Design review of a minibinder against a bacterial glyoxalase

The target is a bacterial glyoxalase, or one domain of it, with this sequence: MSSNARAIFKRAVPYADDAMNLPVADVDVAIPYYEKTFGFRVVSRQEAPHKSVILARDQIKIGLAENSGDPSQEGCYFEVDNVEAAFAEIKGKQPGGGDIEINKHGESTSRVFFVVAPDGLCYMIGQPQPG

The site is a surface of beta strands and bordering loops, where aromatic and sulfur-containing side chains lie beside polar groups and accessible backbone. All structures and binding outcomes described here are computed predictions, not laboratory measurements.

The starting design is a helical minibinder of 68 residues: SRFRELLEMLLRVLRELFGIDDEDAEDIYERYWIRFNMFIARIYYAGEPDDEEELEEAMIEFLRRVLQ

A model of the two together, with the target as the first chain:
């Protein structure tokens, strides 16, 4: 078993709003968490109309913005190619939350887990199952 | 598990309080399963309301926003 194979983040689906404008209180405070926990890197920064940053990993980008939004009403689903590898990588750095759960939705099934960031943004990380 | 109990409660609210039949409720869940699960995750991992009535009101409010 390759316990250290790195998952590939394939797509990001926002919970409510644009995945490029996820609300945070302080972009500079948030960046280290996203770099360490999810392996994102900063690819651009903006100061207007509000301080914001674009983060990238693999095939996805997200944006964090000081846009006065409510993080408890926002978040993102990250589709990955290997949810167990993502879980090992991410949960080894942020204990707590839950285990990988099976989610049946219509005729499809996904395996998912959750991470809640310090600002309250909730992320679901999942792998669709053949079926 | 408590996560699944909360999700089932949300689906019951959809059917019973919004008057959605089983077939339409299944279609709604298939369409919005990401939003449904992320809403439940916030309740489950960030702390449930102690009051069942408060929990139900939060579910009703969520569903109103999703179904607009």
């Amino acid at each position: 078993m390759s316990s250290n194979a790195r998952a590939i983040f394939k797509r990001a689906v926002p919970y409510a709003d644009d995945a490029m404008n996820l609300p945070v209180a302080d972009v500079d405070v948030a960046i280290p968490y996203y770099e360490k926990t999810f392996g994102f890197r900063v690819v651009s920064r903006q100061e207007a109309p509000h301080k914001s940053v674009i983060l990238a990993r693999d095939q996805i980008k997200i944006g964090l913005a000081e846009n006065s939004g409510d993080p408890s009403q926002e978040g993102c689903y990250f589709e990955v190619d290997n949810v167990e590898a993502a879980f090992a990588e991410i949960k080894g750095k942020q204990p707590g939350g839950g285990d990988i759960e099976i989610n049946k939705h219509g005729e499809s099934t996904s395996r998912v887990f959750f991470v809640v960031a310090p600002d309250g943004l909730c992320y679901m990380i999942g792998q669709p199952q053949p079926g | 598990s408590r996560f699944r109990e909360l999700l089932e409660m949300l689906l019951r609210v959809l059917r019973e309080l919004f008057g959605i039949d089983d077939e339409d409720a299944e279609d709604i869940y298939e369409r919005y399963w990401i939003r449904f699960n992320m809403f439940i995750a916030r309740i489950y991992y960030a702390g449930e309301p102690d009051d069942e009535e408060e929990l139900e009101e939060a579910m009703i409010e969520f569903l109103r926003r999703v179904l607009q």

Its helix 2 supplies most of the interface, covering target Y77, F114, C122 and M124 and reaching target N103, H105 and Y15. Helices 1 and 3 add supporting contacts. Each mutant is made from the best design so far and compared with it, and mutations carry forward only when predicted binding improves.

1. The first mutant combines W33→E in helix 2 with R65→L in helix 3. W33 rests against target N103, H105, S110, V112 and M124 and hydrogen-bonds to H105, while R65 hydrogen-bonds to target Q73. Predicted binding is greatly reduced, and the binder can no longer be placed reliably. Trading a broad aromatic ring for a carboxylate is the likely cause, although R65→L may contribute.

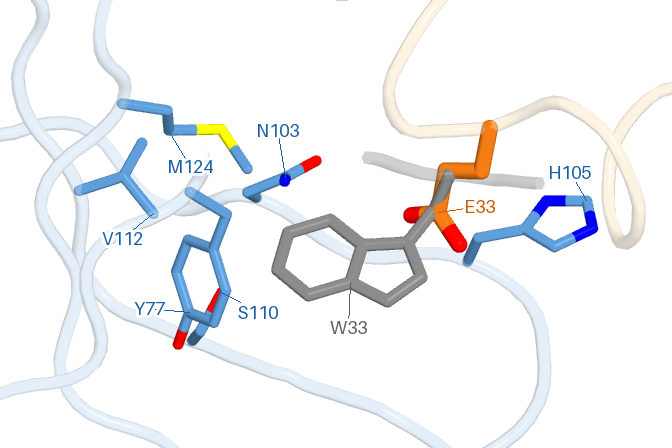
W33→E beside target N103, H105 and M124, with the old side chain gray, the new one orange and target residues blue. Each close-up shows one of several predicted models, with close polar atoms joined by dashes; a bond that most other predictions lack is treated as absent in the text.

2. I34→N and A41→L both alter helix 2, where I34 contacts target Y77 and M124, and A41 meets target F114. This mutant is predicted to bind more weakly, with no dependable bound arrangement. Asparagine may suit the nonpolar patch poorly, leucine may crowd F114, or both.

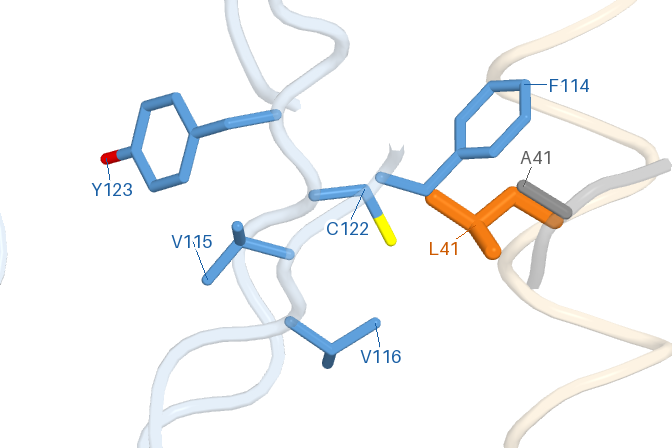
A41→L near target F114, V116 and C122.

3. E30→D shortens an acidic helix 2 side chain that touches target G106. With it, M38→I replaces a methionine lying against target Y15, G75, C76, C122 and M124. Predicted binding is improved, and both mutations are kept. D30 still touches G106, and I38 retains all of methionine's partners except G75. Binder I34 gains target V13, and binder Y45 gains a hydrogen bond to the target G97 backbone. The less flexible isoleucine may seat the helix better, but neither mutation can be credited alone.

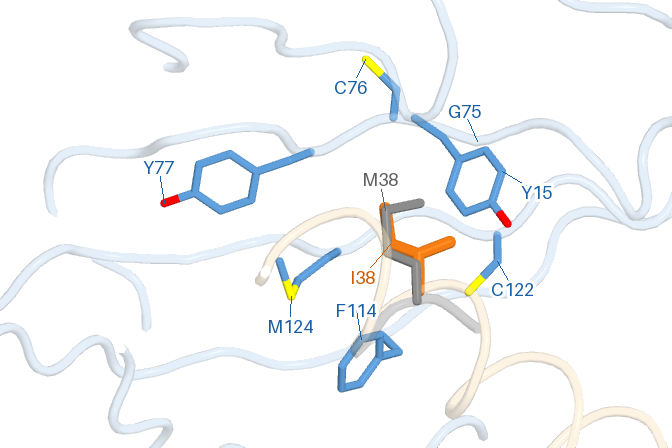
M38→I among target Y15, C76, C122 and M124.

4. F62→H changes a helix 3 ring that leans on target Y15. Predicted binding is essentially unchanged, so F62 stays. Histidine keeps the contact and adds a hydrogen bond to Y15, but the bonds from binder Y45 to target G97 and binder R65 to target Q73 disappear. The gain and losses may offset each other.

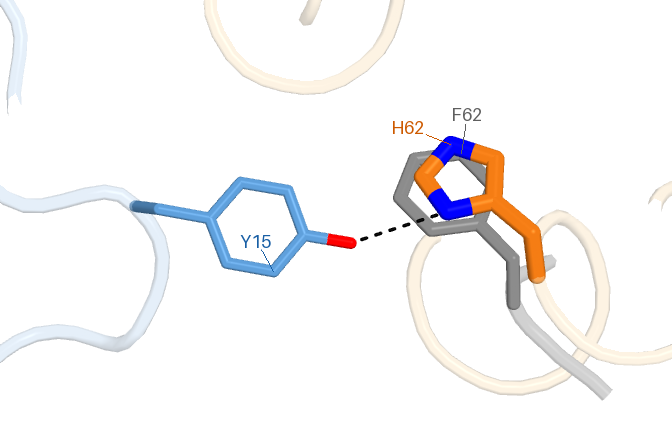
F62→H next to target Y15.

5. Y29→D and D30→H change neighbors in helix 2 that touch target H105 and G106, respectively. The pair is expected to hurt binding badly. D29 makes no lasting target contact, H30 hydrogen-bonds to the H105 backbone, and binder Y45 loses its bond to target G97. Removing the tyrosine ring from H105 is a plausible cause, though the two effects are not separated here.

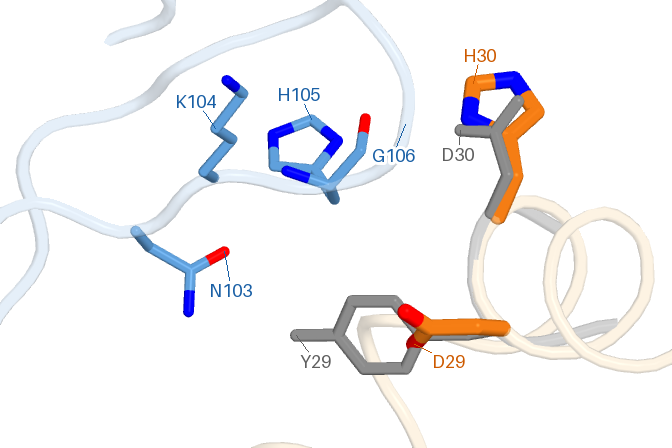
Y29→D and D30→H near target N103, K104, H105 and G106.

6. M9→R in helix 1 and I60→R in helix 3 replace residues with no persistent target contact. Predicted binding stays about the same, and neither is kept. The arginines do not engage the target either, which probably explains why the added charge matters so little.

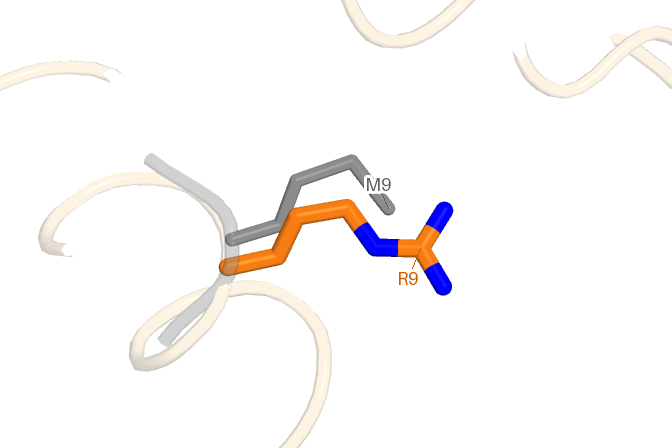
M9→R, with no target residue near enough to draw.

7. N37→I changes a residue in the middle of the helix 2 binding face, which hydrogen-bonds to target N103 and touches target F114 and M124. The mutant is predicted to bind far more weakly, and its position on the target becomes uncertain. Isoleucine's side chain cannot make that hydrogen bond, and its branched shape may also fit poorly.

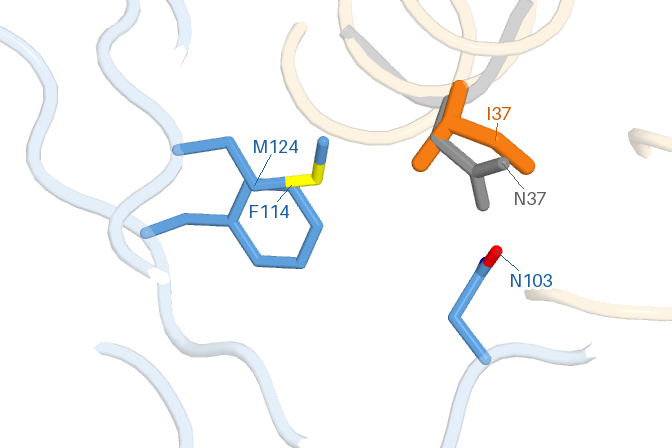
N37→I facing target N103, F114 and M124.

8. N37→V is paired with F62→K, replacing the partner of target N103, F114 and M124 along with the ring against target Y15. Predicted binding is sharply reduced, and no trustworthy complex emerges. Valine is branched and nonpolar like isoleucine, so the same explanation may apply, with an unknown contribution from the lysine.

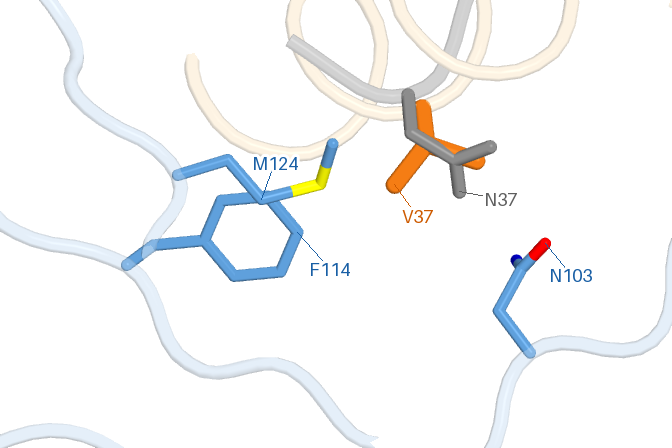
N37→V beside target N103, F114 and M124.

9. A41→G removes the methyl group that helix 2 presents to target F114. This mutant is predicted to bind more tightly and becomes the best design so far. G41 only grazes target F114 and C122, but binder I38 now reaches target Y77 and binder A46 reaches target V116, while binder Y45 loses its bond to target G97. Glycine usually costs helix stability, yet here it may let the helix settle closer to the strands.

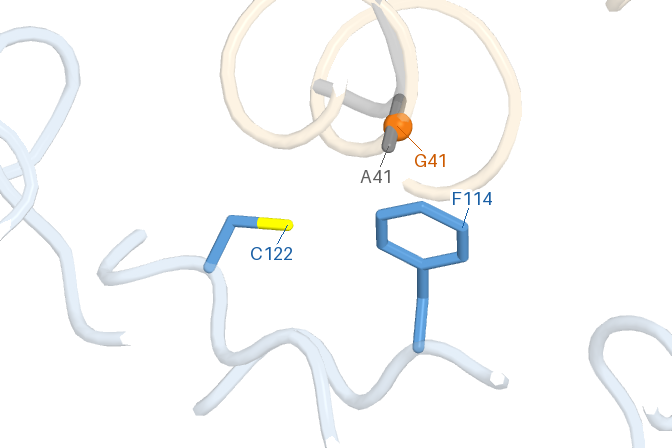
A41→G opposite target F114 and C122.

10. W33→T and I38→W move bulk along helix 2. W33 contacts target Y77, N103, H105, S110 and M124, and I38 contacts target Y15, C76, Y77, C122 and M124. Together they greatly reduce predicted binding. T33 merely brushes target S108, while W38 reaches target E74 and G75 and hydrogen-bonds to the C122 backbone. The binder shifts, gaining helix 1 contacts with target E101 and N103 but losing helix 2 contacts with target G106 and V13. The new ring apparently cannot stand in for the old one.

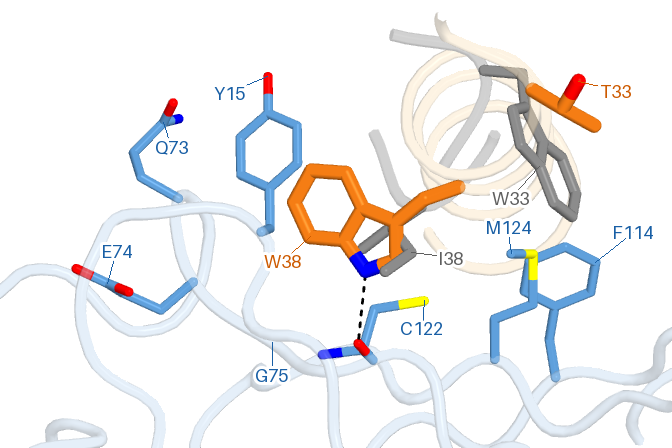
I38→W and W33→T, with target residues including Y15, E74, C122 and M124.

11. Y29→I replaces the helix 2 ring that lies against target H105. A large reduction in predicted binding follows. I29 has no stable hold on the target, binder W33 loses its hydrogen bond to H105, and binder I38 parts from target Y77. Hydrophobicity alone seems insufficient here, and the tyrosine may help position H105 for W33.

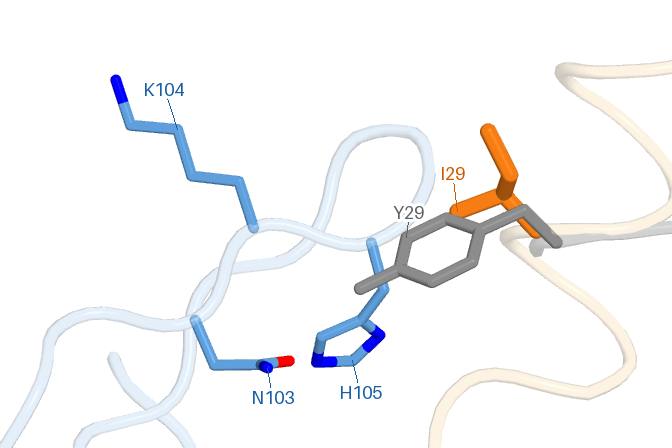
Y29→I near target N103, K104 and H105.

12. R35→L changes a helix 2 arginine that both rests on target Y15 and hydrogen-bonds to its backbone. The mutation is expected to hurt binding. Leucine preserves the packing but cannot donate the bond, a loss that probably outweighs the new contact between binder W33 and target V112.

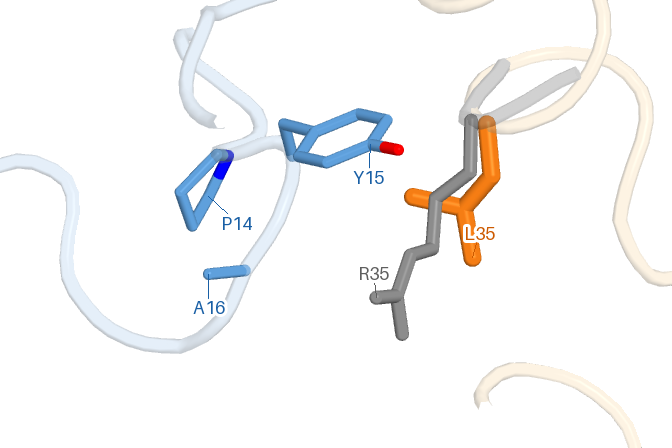
R35→L alongside target P14, Y15 and A16.

13. N37→S shortens the helix 2 residue that hydrogen-bonds to target N103 and touches target M124. Predicted binding is improved, and the mutation carries forward. Serine keeps both interactions, while binder S1 gains a hydrogen bond to target E101 and binder F3 packs against that same residue. A smaller polar group may satisfy N103 while letting the binder's N-terminal end approach.

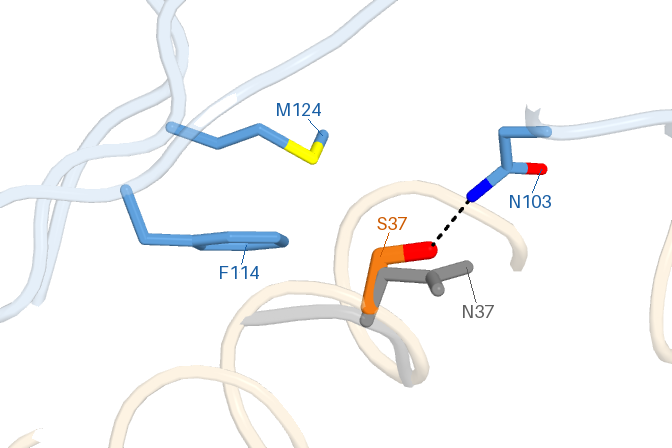
N37→S with target N103, F114 and M124.

14. D30→I and I38→R come together in helix 2. D30 touches target H105 and G106, and I38 sits among target Y15, C76, Y77, C122 and M124. The mutant is predicted to bind much more weakly. I30 keeps only G106. R38 retains Y15 but leaves the rest of the patch, bonding to the backbone of target S72 and Q73, and binder W33 loses its bond to H105. A charge probably suits this nonpolar patch poorly, though D30→I may share the blame.

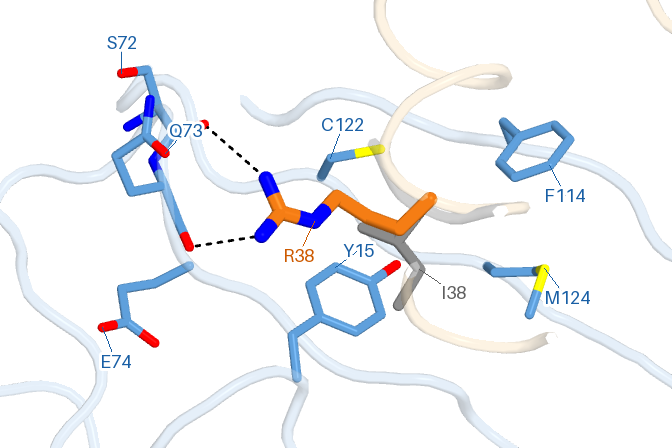
I38→R near target Y15, S72, Q73, C122 and M124.

15. I34→W and R35→Y put aromatic rings side by side on helix 2. I34 contacts target V13, Y77 and M124, and R35 packs against and bonds to target Y15. Predicted binding is greatly reduced. W34 loses M124, Y35 touches Y15 without the backbone bond, and binder W33 no longer bonds to target H105. The missing Y15 bond echoes mutant 12, and extra bulk at position 34 may disturb its neighbor W33.

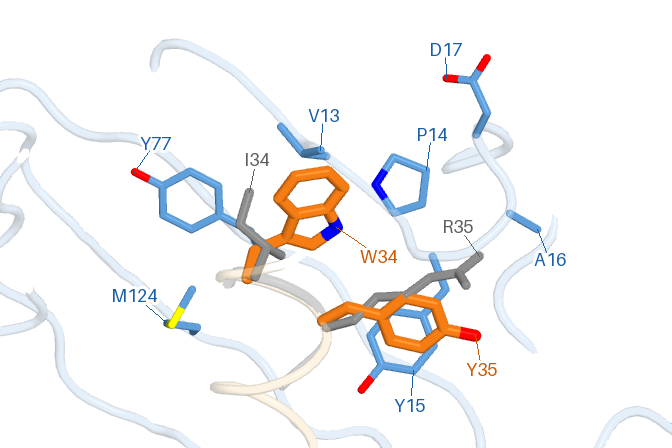
I34→W and R35→Y near target V13, Y15, Y77 and M124.

16. I60→R, now on its own, changes a helix 3 residue that has no regular contact with the target. Predicted binding is effectively unchanged, and I60 stays. As in mutant 6, the arginine finds no target partner, consistent with a position outside the interface.

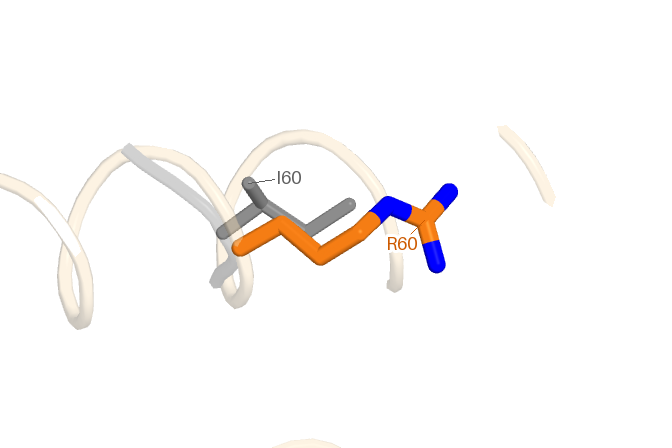
I60→R, with no target residue within drawing distance.

The best design overall is mutant 13, which carries E30→D, N37→S, M38→I and A41→G. It is predicted to bind far more tightly than the starting design, and its interface is modelled with confidence. Its sequence is: SRFRELLEMLLRVLRELFGIDDEDAEDIYDRYWIRFSIFIGRIYYAGEPDDEEELEEAMIEFLRRVLQ

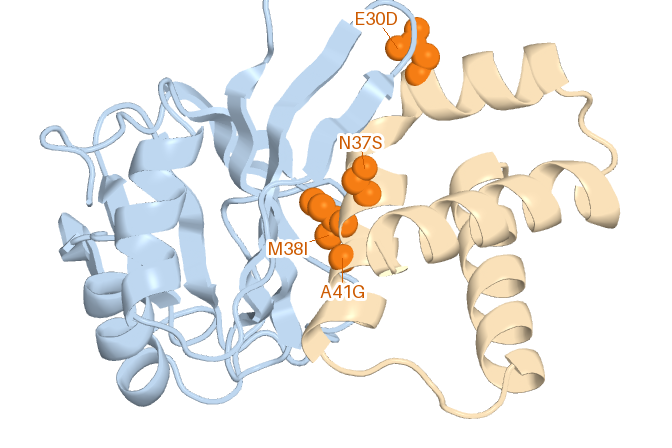
The final complex, with the target pale blue, the binder pale orange and side chains that differ from the start as orange spheres.

Against this target, the predictions favor a helix that fits closely over the strands, with moderate hydrophobic side chains at its center. Binder I34 and I38 together cover target V13, Y15, C76, Y77, C122 and M124. Binder position 41 does best as glycine, and position 37 as a small polar residue that can hydrogen-bond to target N103. Around this center, the predictions favor aromatic binder Y29 and W33 against target H105, and binder R35 bonded to the target Y15 backbone. Binder R42 and Y45, which meet target S72 and F114 respectively, remain untested, as do the N-terminal contacts with target E101 and I102. Binder position 62 tolerates histidine, and positions 9 and 60 tolerate arginine, without predicted gain.

Single mutations argue against aliphatic replacements at binder positions 29, 35 and 37. With less certainty, because the evidence comes from pairs, the predictions also disfavor removing W33, enlarging position 41, or placing bulky aromatic or strongly polar side chains at positions 34 and 38.